A tryptophan, with its broad indole ring, sat on one strand of the target, a DUF7483 domain-containing protein from a Gracilibacteria bacterium. Around it lay leucines, an isoleucine and other aromatic residues, with lysine and arginine nearby. The binder was a nanobody of 114 residues. All structures and binding changes described here were computed from predicted interfaces, and none was measured.

Target sequence: MVAYTATANPNRRISHGMGVVPELIINKQRSVGSGWQTYSASLGRSAFLSLNSTVAVNTSFTNIWGISDPTTMDFGVDETNLLTNGATQISYLFATKANISKVGSYTGNG

Starting nanobody: QVQLQESGGGLVQAGGSLRLSCAASGSSIKDDLAGWYRQAPGKQREFVAISFYTILFYAGSVKGRFTISRDNAKNTVYLQMNSLEPEDTAVYYCNVDHDDEEYWGQGTQVTVSA

Predicted complex (target, then binder):
């Protein structure tokens, strides 16, 4: 689990402590009523799902999860197009080869 | 607040099956991320499976053998474990993220003999 505050950065990198590349990222925006936005490695960096409704895959924004793929240490977010500036975010990260519990990585404030 | 109680662990021979249950109380977990994790002696706790709305996601080592499911009327999450191998021996923990707080069960021991 990773927590951060959105800063309106179209190419934000968020640190995680998994030590492996995340294949599924479920991101929740707190306090703004948005649905859960989800990255899947099978859908790629230019697609997201909203899980709180009957939402189809959204491909309207190129690189919505950053201009580079998630790594063993971080992942990307286009905060301008995906998130509400100033809203607190919680991301849950998963991989088929993860040895780490979901207790989360350490990220700095916002 | 949520309290989690795992059950269904035990001793089973290789090739056998077990079903783990995680009964939640205090609040409904139907809208929460729920999952199973395991820890073998001397190893780090590892991810097994998660369930969240229509998303199911499995560790590679258990995919095709384990199935996570829910019964929202009973406020319970299940892990069906088939074709068990000695390498599946571990304490299995249920986890739920509810209202931005993580909750863990006490764990249930699964032991798979050759």
């Amino acid at each position: 689990m990773v927590a951060y505050t959105a800063t309106a950065n179209p190419n934000r990198r968020i640190s995680h402590g998994m030590g492996v590349v995340p294949e599924l990222i479920i991101n929740k925006q707190r306090s703004v009523g948005s649905g859960w936005q989800t990255y899947s490695a099978s859908l790629g960096r230019s697609a997201f799902l909203s899980l709180n409704s009957t939402v189809a895959v959204n491909t309207s924004f190129t690189n919505i999860w950053g201009i580079s793929d998630p790594t063993t240490m971080d992942f990307g977010v286009d905060e301008t197009n995906l998130l509400t500036n100033g809203a607190t975010q919680i991301s849950y990260l998963f991989a088929t080869k993860a040895n780490i519990s979901k207790v989360g990585s350490y990220t700095g404030n916002g | 607040q949520v309290q989690l109680q795992e059950s269904g662990g035990g001793l089973v021979q290789a090739g056998g099956s077990l079903r783990l249950s995680c009964a939640a109380s205090g609040s409904s977990i139907k809208d929460d991320l729920a999952g199973w994790y395991r820890q073998a002696p001397g190893k780090q706790r590892e991810f097994v499976a998660i369930s969240f709305y229509t998303i199911l996601f499995y560790a590679g080592s258990v995919k095709g053998r384990f199935t996570i499911s829910r019964d929202n009327a009973k406020n319970t999450v299940y892990l069906q474990m088939n074709s068990l191998e000695p390498e599946d021996t571990a304490v299995y923990y249920c986890n739920v993220d509810h209202d931005d707080e993580e909750y863990w069960g006490q764990g249930t021991q699964v032991t798979v003999s050759a």

Residues are numbered sequentially along each chain, with no antibody numbering scheme, and mutations always refer to the binder. In the starting model, CDR2 laid F52, Y53, I55 and F57 over a largely hydrophobic surface that included target L24, I26, W36, L51 and F94. From CDR3, D97 hydrogen-bonded to target Y92, and D100 formed salt bridges with target K28 and R30. Each mutant was built on and compared with the template, the best design up to that point.

F52N+A59T gave a much worse predicted binder. F52 had rested against target I26, W36 and L51, while A59, also in CDR2, had only grazed target T96. The mutant could not be placed reliably on the target. A small polar asparagine is probably a poor partner for those hydrophobic side chains, though A59T may have contributed.

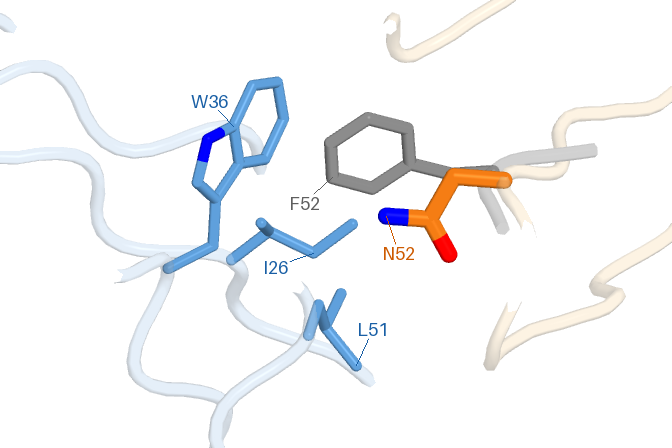
F52N beside target I26, W36 and L51, with the old side chain in gray, the new one in orange and target residues in blue. Throughout, dashed lines are the polar contacts of just the one model drawn; only those that persist from model to model count as bonds in the text.

With Y53L+F57L+D97L+D100W, the binder was predicted to hold the target far less firmly. The mutations removed aromatic rings from target L51 and F94, along with the acidic groups that had paired with target Y92, K28 and R30. No dependable binding mode emerged, so the losses could not be weighed separately.

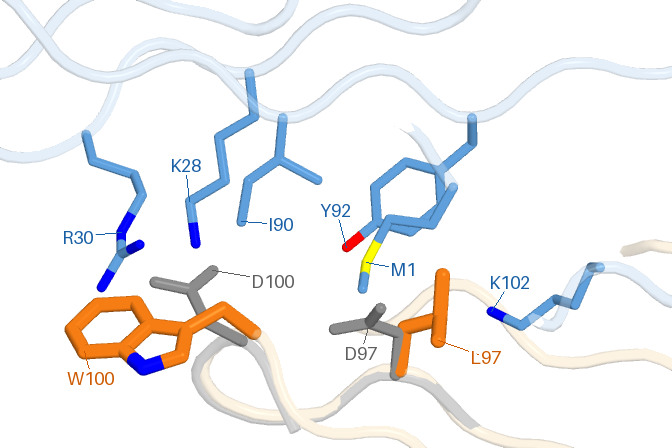
D100W and D97L, laid onto the earlier design's pose, near target K28, R30 and Y92.

What F52L did to predicted binding was strengthen it. Leucine reached the same target residues as phenylalanine, I26, W36 and L51, but the binder shifted. L33 in CDR1 left target F94 and met target W36, and Y53 gained a hydrogen bond to the backbone of target N52 and a contact with target S53. A smaller, still hydrophobic side chain may have let the neighboring loops settle more closely. This mutant became the template.

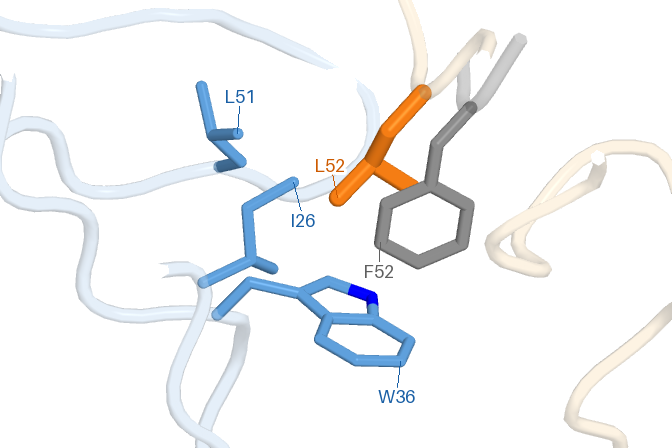
F52L with target I26, W36 and L51.

With L33P+L52F, modelled binding weakened. The restored phenylalanine kept the usual partners, but proline at 33 touched target W36 without reaching target Y92. D97 also lost its contact with target W36 and its hydrogen bond to target Y92. Since L52F undid the previous gain, proline's own cost was unclear.

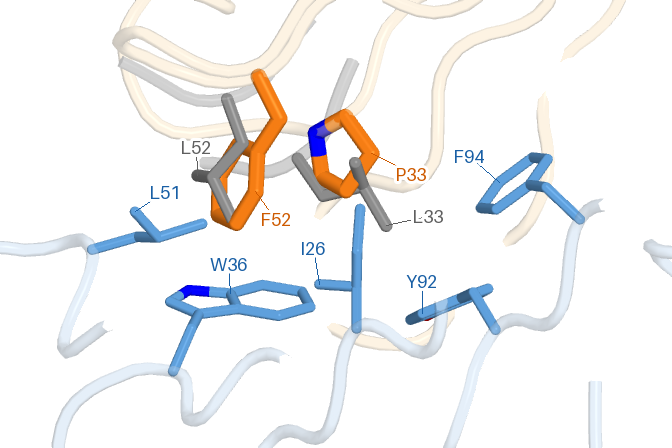
L52F and L33P among target I26, W36, L51 and Y92.

L52G+F57Y+D97L+E102D made a far poorer binder in the prediction. Glycine left no side chain to cover target I26, W36 and L51, tyrosine added a hydroxyl to the ring beside target L24 and F94, and leucine could not hydrogen-bond to target Y92. E102D shortened a CDR3 residue that had touched target M1. The model found no convincing placement, and no single mutation could be blamed.

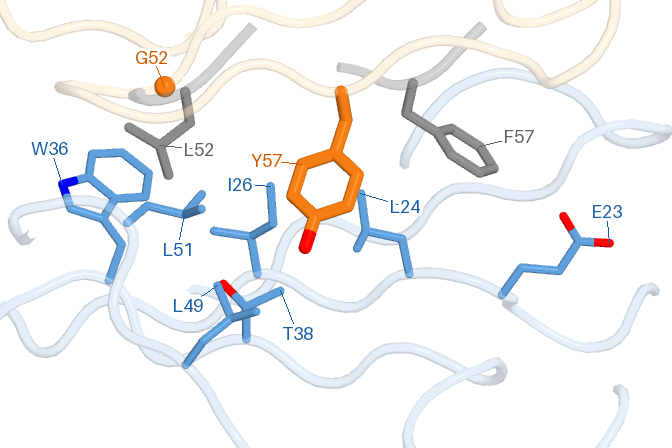
F57Y and L52G near target L24, I26, W36 and L51.

With L33P+L52F+Y58P+D97L, the binder was expected to hold the target less firmly. In a shifted pose, P33 lay against target I26 and W36 but lost target Y92, and P58, like the tyrosine before it, only brushed target T96. L97 stayed beside target Y92, without the aspartate's hydrogen bond or its contact with target W36.

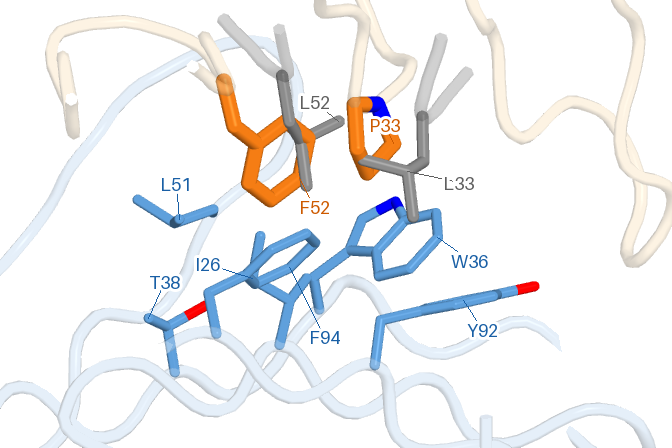
L52F and L33P with target I26, W36, Y92 and F94.

The effect of D31F on computed binding was to weaken it. D31, in CDR1, had made a backbone hydrogen bond to target W36, whereas F31 found no lasting partner. New contacts elsewhere, including D32 with target W36 and T54 with target V55, apparently did not compensate. In this setting, the ring added hydrophobic surface with nothing steady to cover.

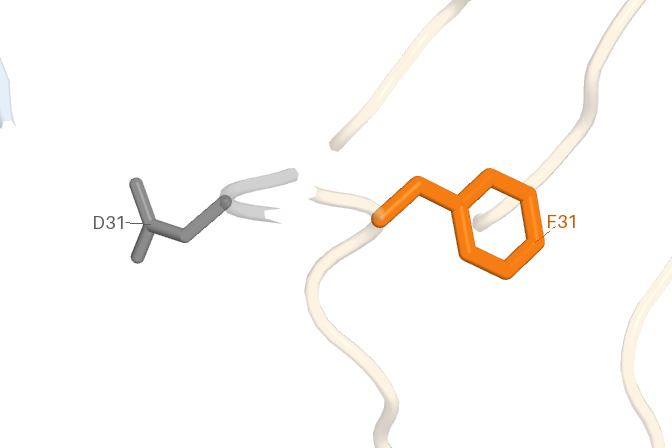
D31F, with the old binder laid onto the new pose and no target residue close enough to be drawn.

With D31F+Y53S+T54I+A59L, predicted binding improved. This time F31 lay against target S53, a residue that binder Y53 had previously touched. The serine replacing that tyrosine gave up its contacts with target N52 and S53 but kept target L51. I54 now rested on target V55, and L59 reached target A98, where the smaller originals had hardly engaged the target. Shrinking position 53 may have made room for F31, although the credit belonged to the combination. All four mutations entered the template, showing that a change that costs something alone can be part of a gain.

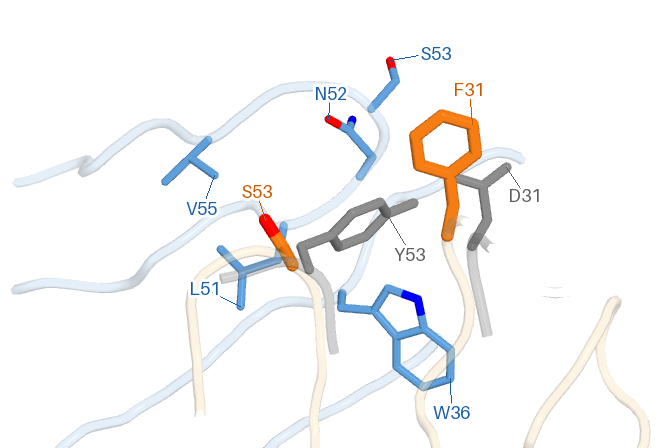
Y53S and D31F near target W36, L51, N52 and S53.

F31I+L52Y+I55Y+L59I produced a much worse modelled binder. Bulky tyrosines replaced the aliphatic residues facing target I26, W36 and L51 at position 52 and target L24 at position 55. Isoleucines changed the shapes presented to target S53 and A98. Crowding in CDR2 was a plausible cause, but the predicted complex was too uncertain to show it.

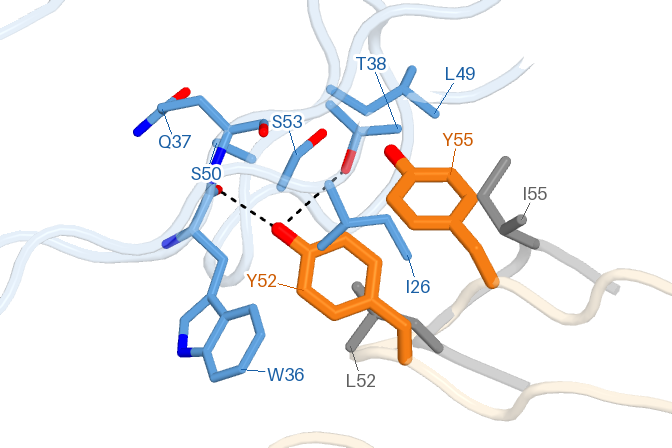
L52Y and I55Y near target I26, W36 and L49.

With F31L+I50V+F57T+D100E, the predicted hold on the target was much looser. L31 still touched target S53 and gained a backbone hydrogen bond to target W36, and V50 still met target F94. However, T57 kept only target L24 and F94, dropping target E23, A95 and T96. The longer E100 formed its salt bridge with target R30 instead of K28. Reduced coverage at 57 and the altered charge pairing were the likeliest costs.

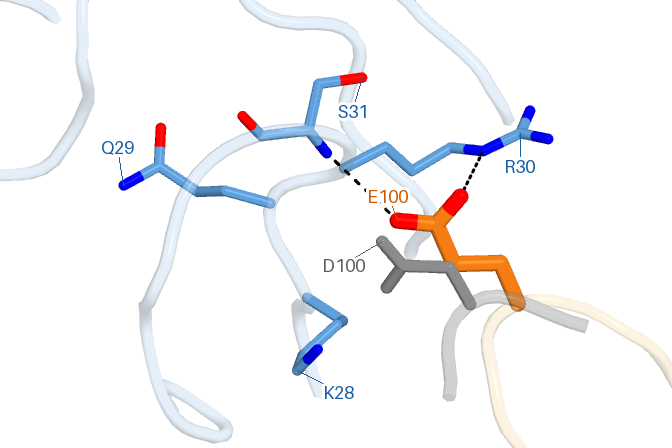
D100E beside target K28, R30 and S31.

What F31D+L52F+L59A+H98Y did to modelled binding was weaken it sharply. D31 lost target S53, A59 fell short of target A98, and position 98 in CDR3 made no steady contact as either residue. F52 kept the leucine's partners, but the binder moved, and both L33 and D97 came away from target W36. New contacts with target K102 did not appear to make up for this.

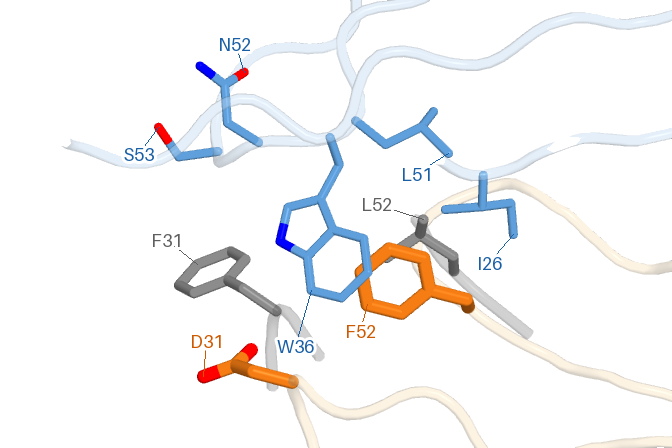
L52F and F31D with target I26, W36, L51 and S53.

With S53Y+D97L, computed binding declined. The tyrosine regained its hydrogen bond to the backbone of target N52, but F31 lost target S53, as might happen if the two rings competed for space. L97 kept touching target W36 and Y92 but could not hydrogen-bond to the latter. As the pose changed, D100 also lost its salt bridge with target K28.

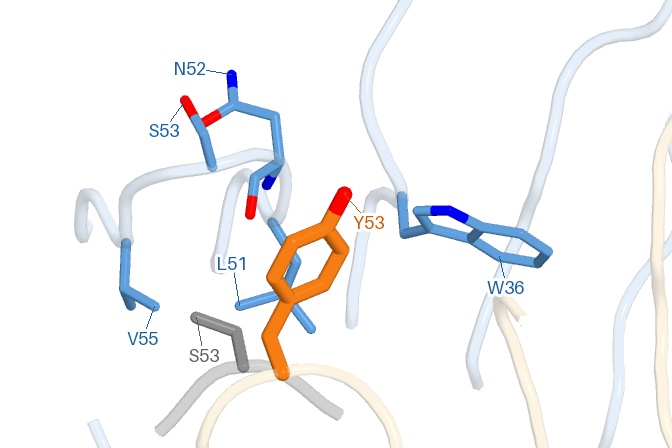
S53Y near target L51, N52 and S53.

F31D+L52F+S53Y+L59A was a far weaker predicted binder. These reversions recreated the starting sequence except for I54. Y53 regained target N52, but the contacts from position 31 to target S53 and from 59 to target A98 vanished. With phenylalanine at 52, the pose again shifted and L33 and D97 left target W36. I54 alone did not preserve the accumulated gains.

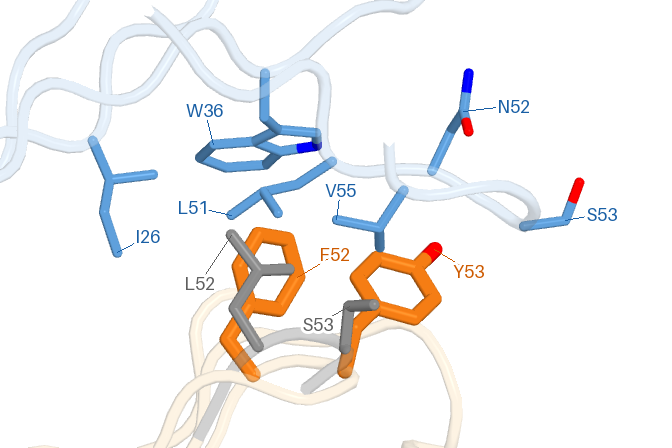
L52F and S53Y with target I26, W36, L51 and N52.

With L52F+I54D+Y58P+D97E, the binder was modelled as holding the target much less firmly. In the displaced complex, F52 exchanged target I26 for N52, and P58 made no stable contact. D54 abandoned target V55, whose hydrocarbon side chain offers a carboxylate little. E97 kept the charge but lost target W36 and the hydrogen bond to target Y92, suggesting that side-chain length mattered there too.

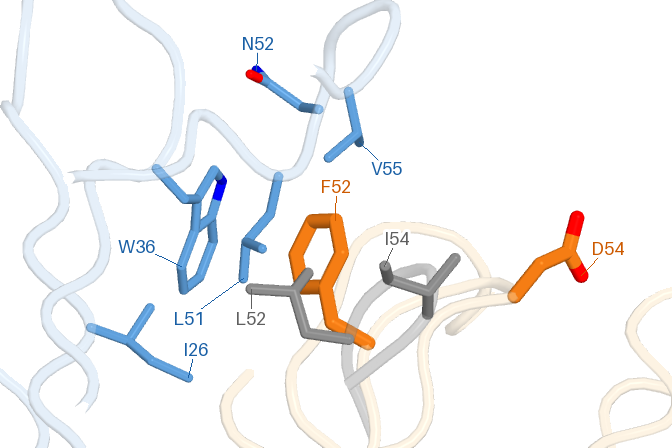
L52F and I54D near target I26, W36, L51 and V55.

What A34V did to predicted binding was reduce it. Neither residue at this CDR1 position made steady contact with the target, yet F31 lost target S53 and F57 lost target E23, while D32 gained target W36. The effect was presumably indirect, perhaps from the extra bulk nudging the loops.

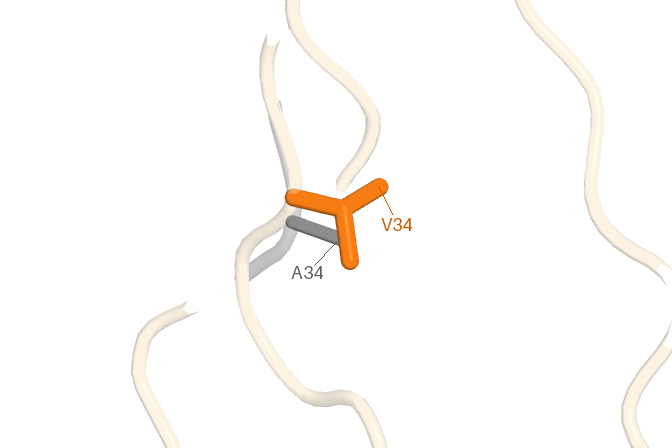
A34V, with no target residue near enough to be drawn.

With F57L+D100G, modelled binding fell steeply. L57 retained only target F94 from the phenylalanine's broad footprint. G100 kept a backbone hydrogen bond to target R30 but had no side chain to pair with target K28, a role that D99 took up. The binder shifted, I55 left target L24, and framework G60 lost its backbone hydrogen bond with target T96. Both ends of the interface had been disturbed at once.

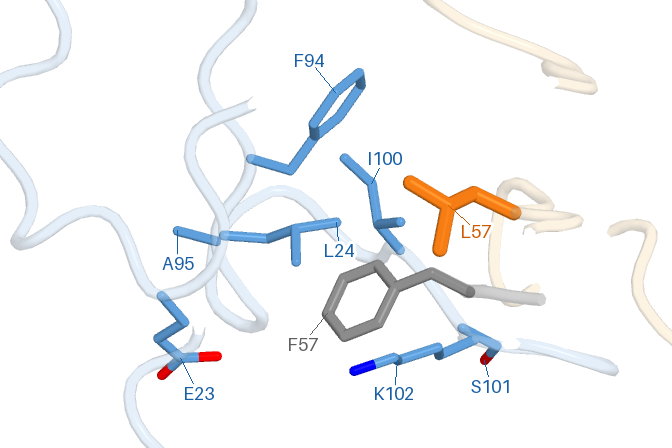
F57L near target E23, L24, F94 and A95.

I54Y yielded a worse binder by prediction. Isoleucine had rested on target V55, whereas tyrosine lay against target L51. F31 lost target S53, F57 lost target E23, and D100 lost its hydrogen bond to the backbone of target S31. A compact branched side chain seemed to suit this spot better than a long aromatic one.

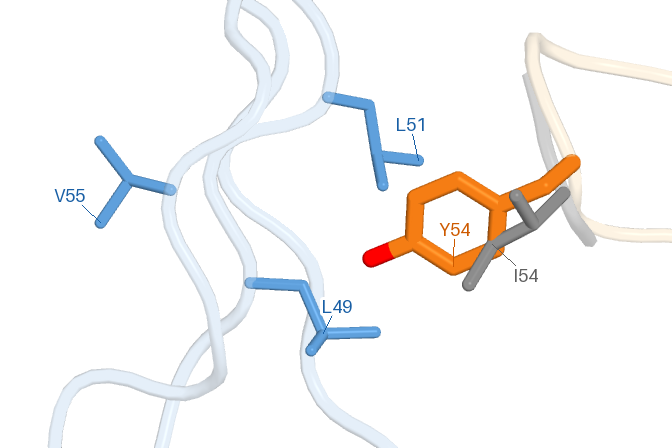
I54Y with target L49, L51 and V55.

With F31Y+L59E, the binder was predicted to hold the target about as firmly. In a shifted pose, Y31 kept target S53 and added target N52 and a backbone hydrogen bond to target W36, while I55 picked up target L49. E59 lost target A98. Gains and losses may have cancelled, and the template was kept.

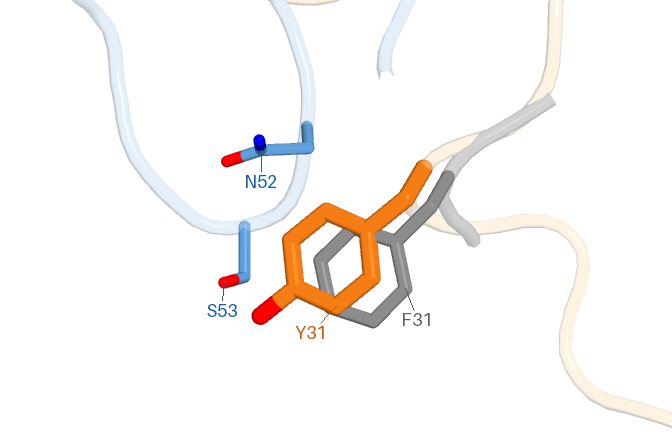
F31Y beside target N52 and S53.

What S28T+E102L did to computed binding was strengthen it. Position 28, in CDR1, had no steady target contact before or after. E102 had skimmed target M1 and Y92, and L102 skimmed only Y92, while D100 lost its hydrogen bond to the backbone of target S31. The contacts did not explain the gain. Both mutations were carried forward.

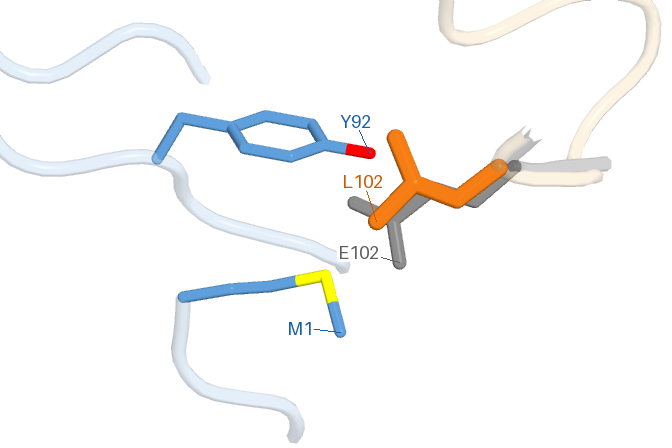
E102L near target M1 and Y92.

That mutant was the best design overall. It carried S28T+D31F+F52L+Y53S+T54I+A59L+E102L, had a confidently modelled interface, and was predicted to bind far better than the starting nanobody.

Final nanobody: QVQLQESGGGLVQAGGSLRLSCAASGSTIKFDLAGWYRQAPGKQREFVAISLSIILFYLGSVKGRFTISRDNAKNTVYLQMNSLEPEDTAVYYCNVDHDDELYWGQGTQVTVSA

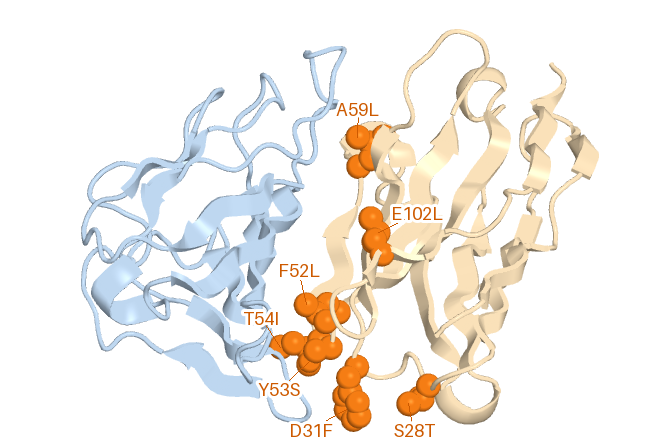
The whole final complex, with the target in pale blue, the binder in pale orange and side chains that differ from the start as orange spheres.

For this target, the predictions favored a closely fitted hydrophobic CDR2. The clearest preference was leucine over phenylalanine at 52, facing target I26, W36 and L51. Isoleucine suited 54, against target V55, and I55 covered target L24, L49 and L51. F57 spanned target E23, L24 and F94 through T96, with F47 and I50 also meeting target F94. An aromatic residue at 31 did well alongside a small serine at 53, and L59 extended the interface to target A98, although these arrived together.

The favored designs also kept L33 against target W36 and Y92, the backbone hydrogen bond from G60 to target T96, and two CDR3 aspartates: D97 for target Y92, and D100 for target K28 and R30. Every mutant that replaced F57, D97 or D100 was predicted to bind less well, though always with other mutations present. The predictions likewise argued against polar residues or glycine at 52, again tested only in combination, and against tyrosine at 54, valine at 34, and phenylalanine at 31 while tyrosine occupied 53.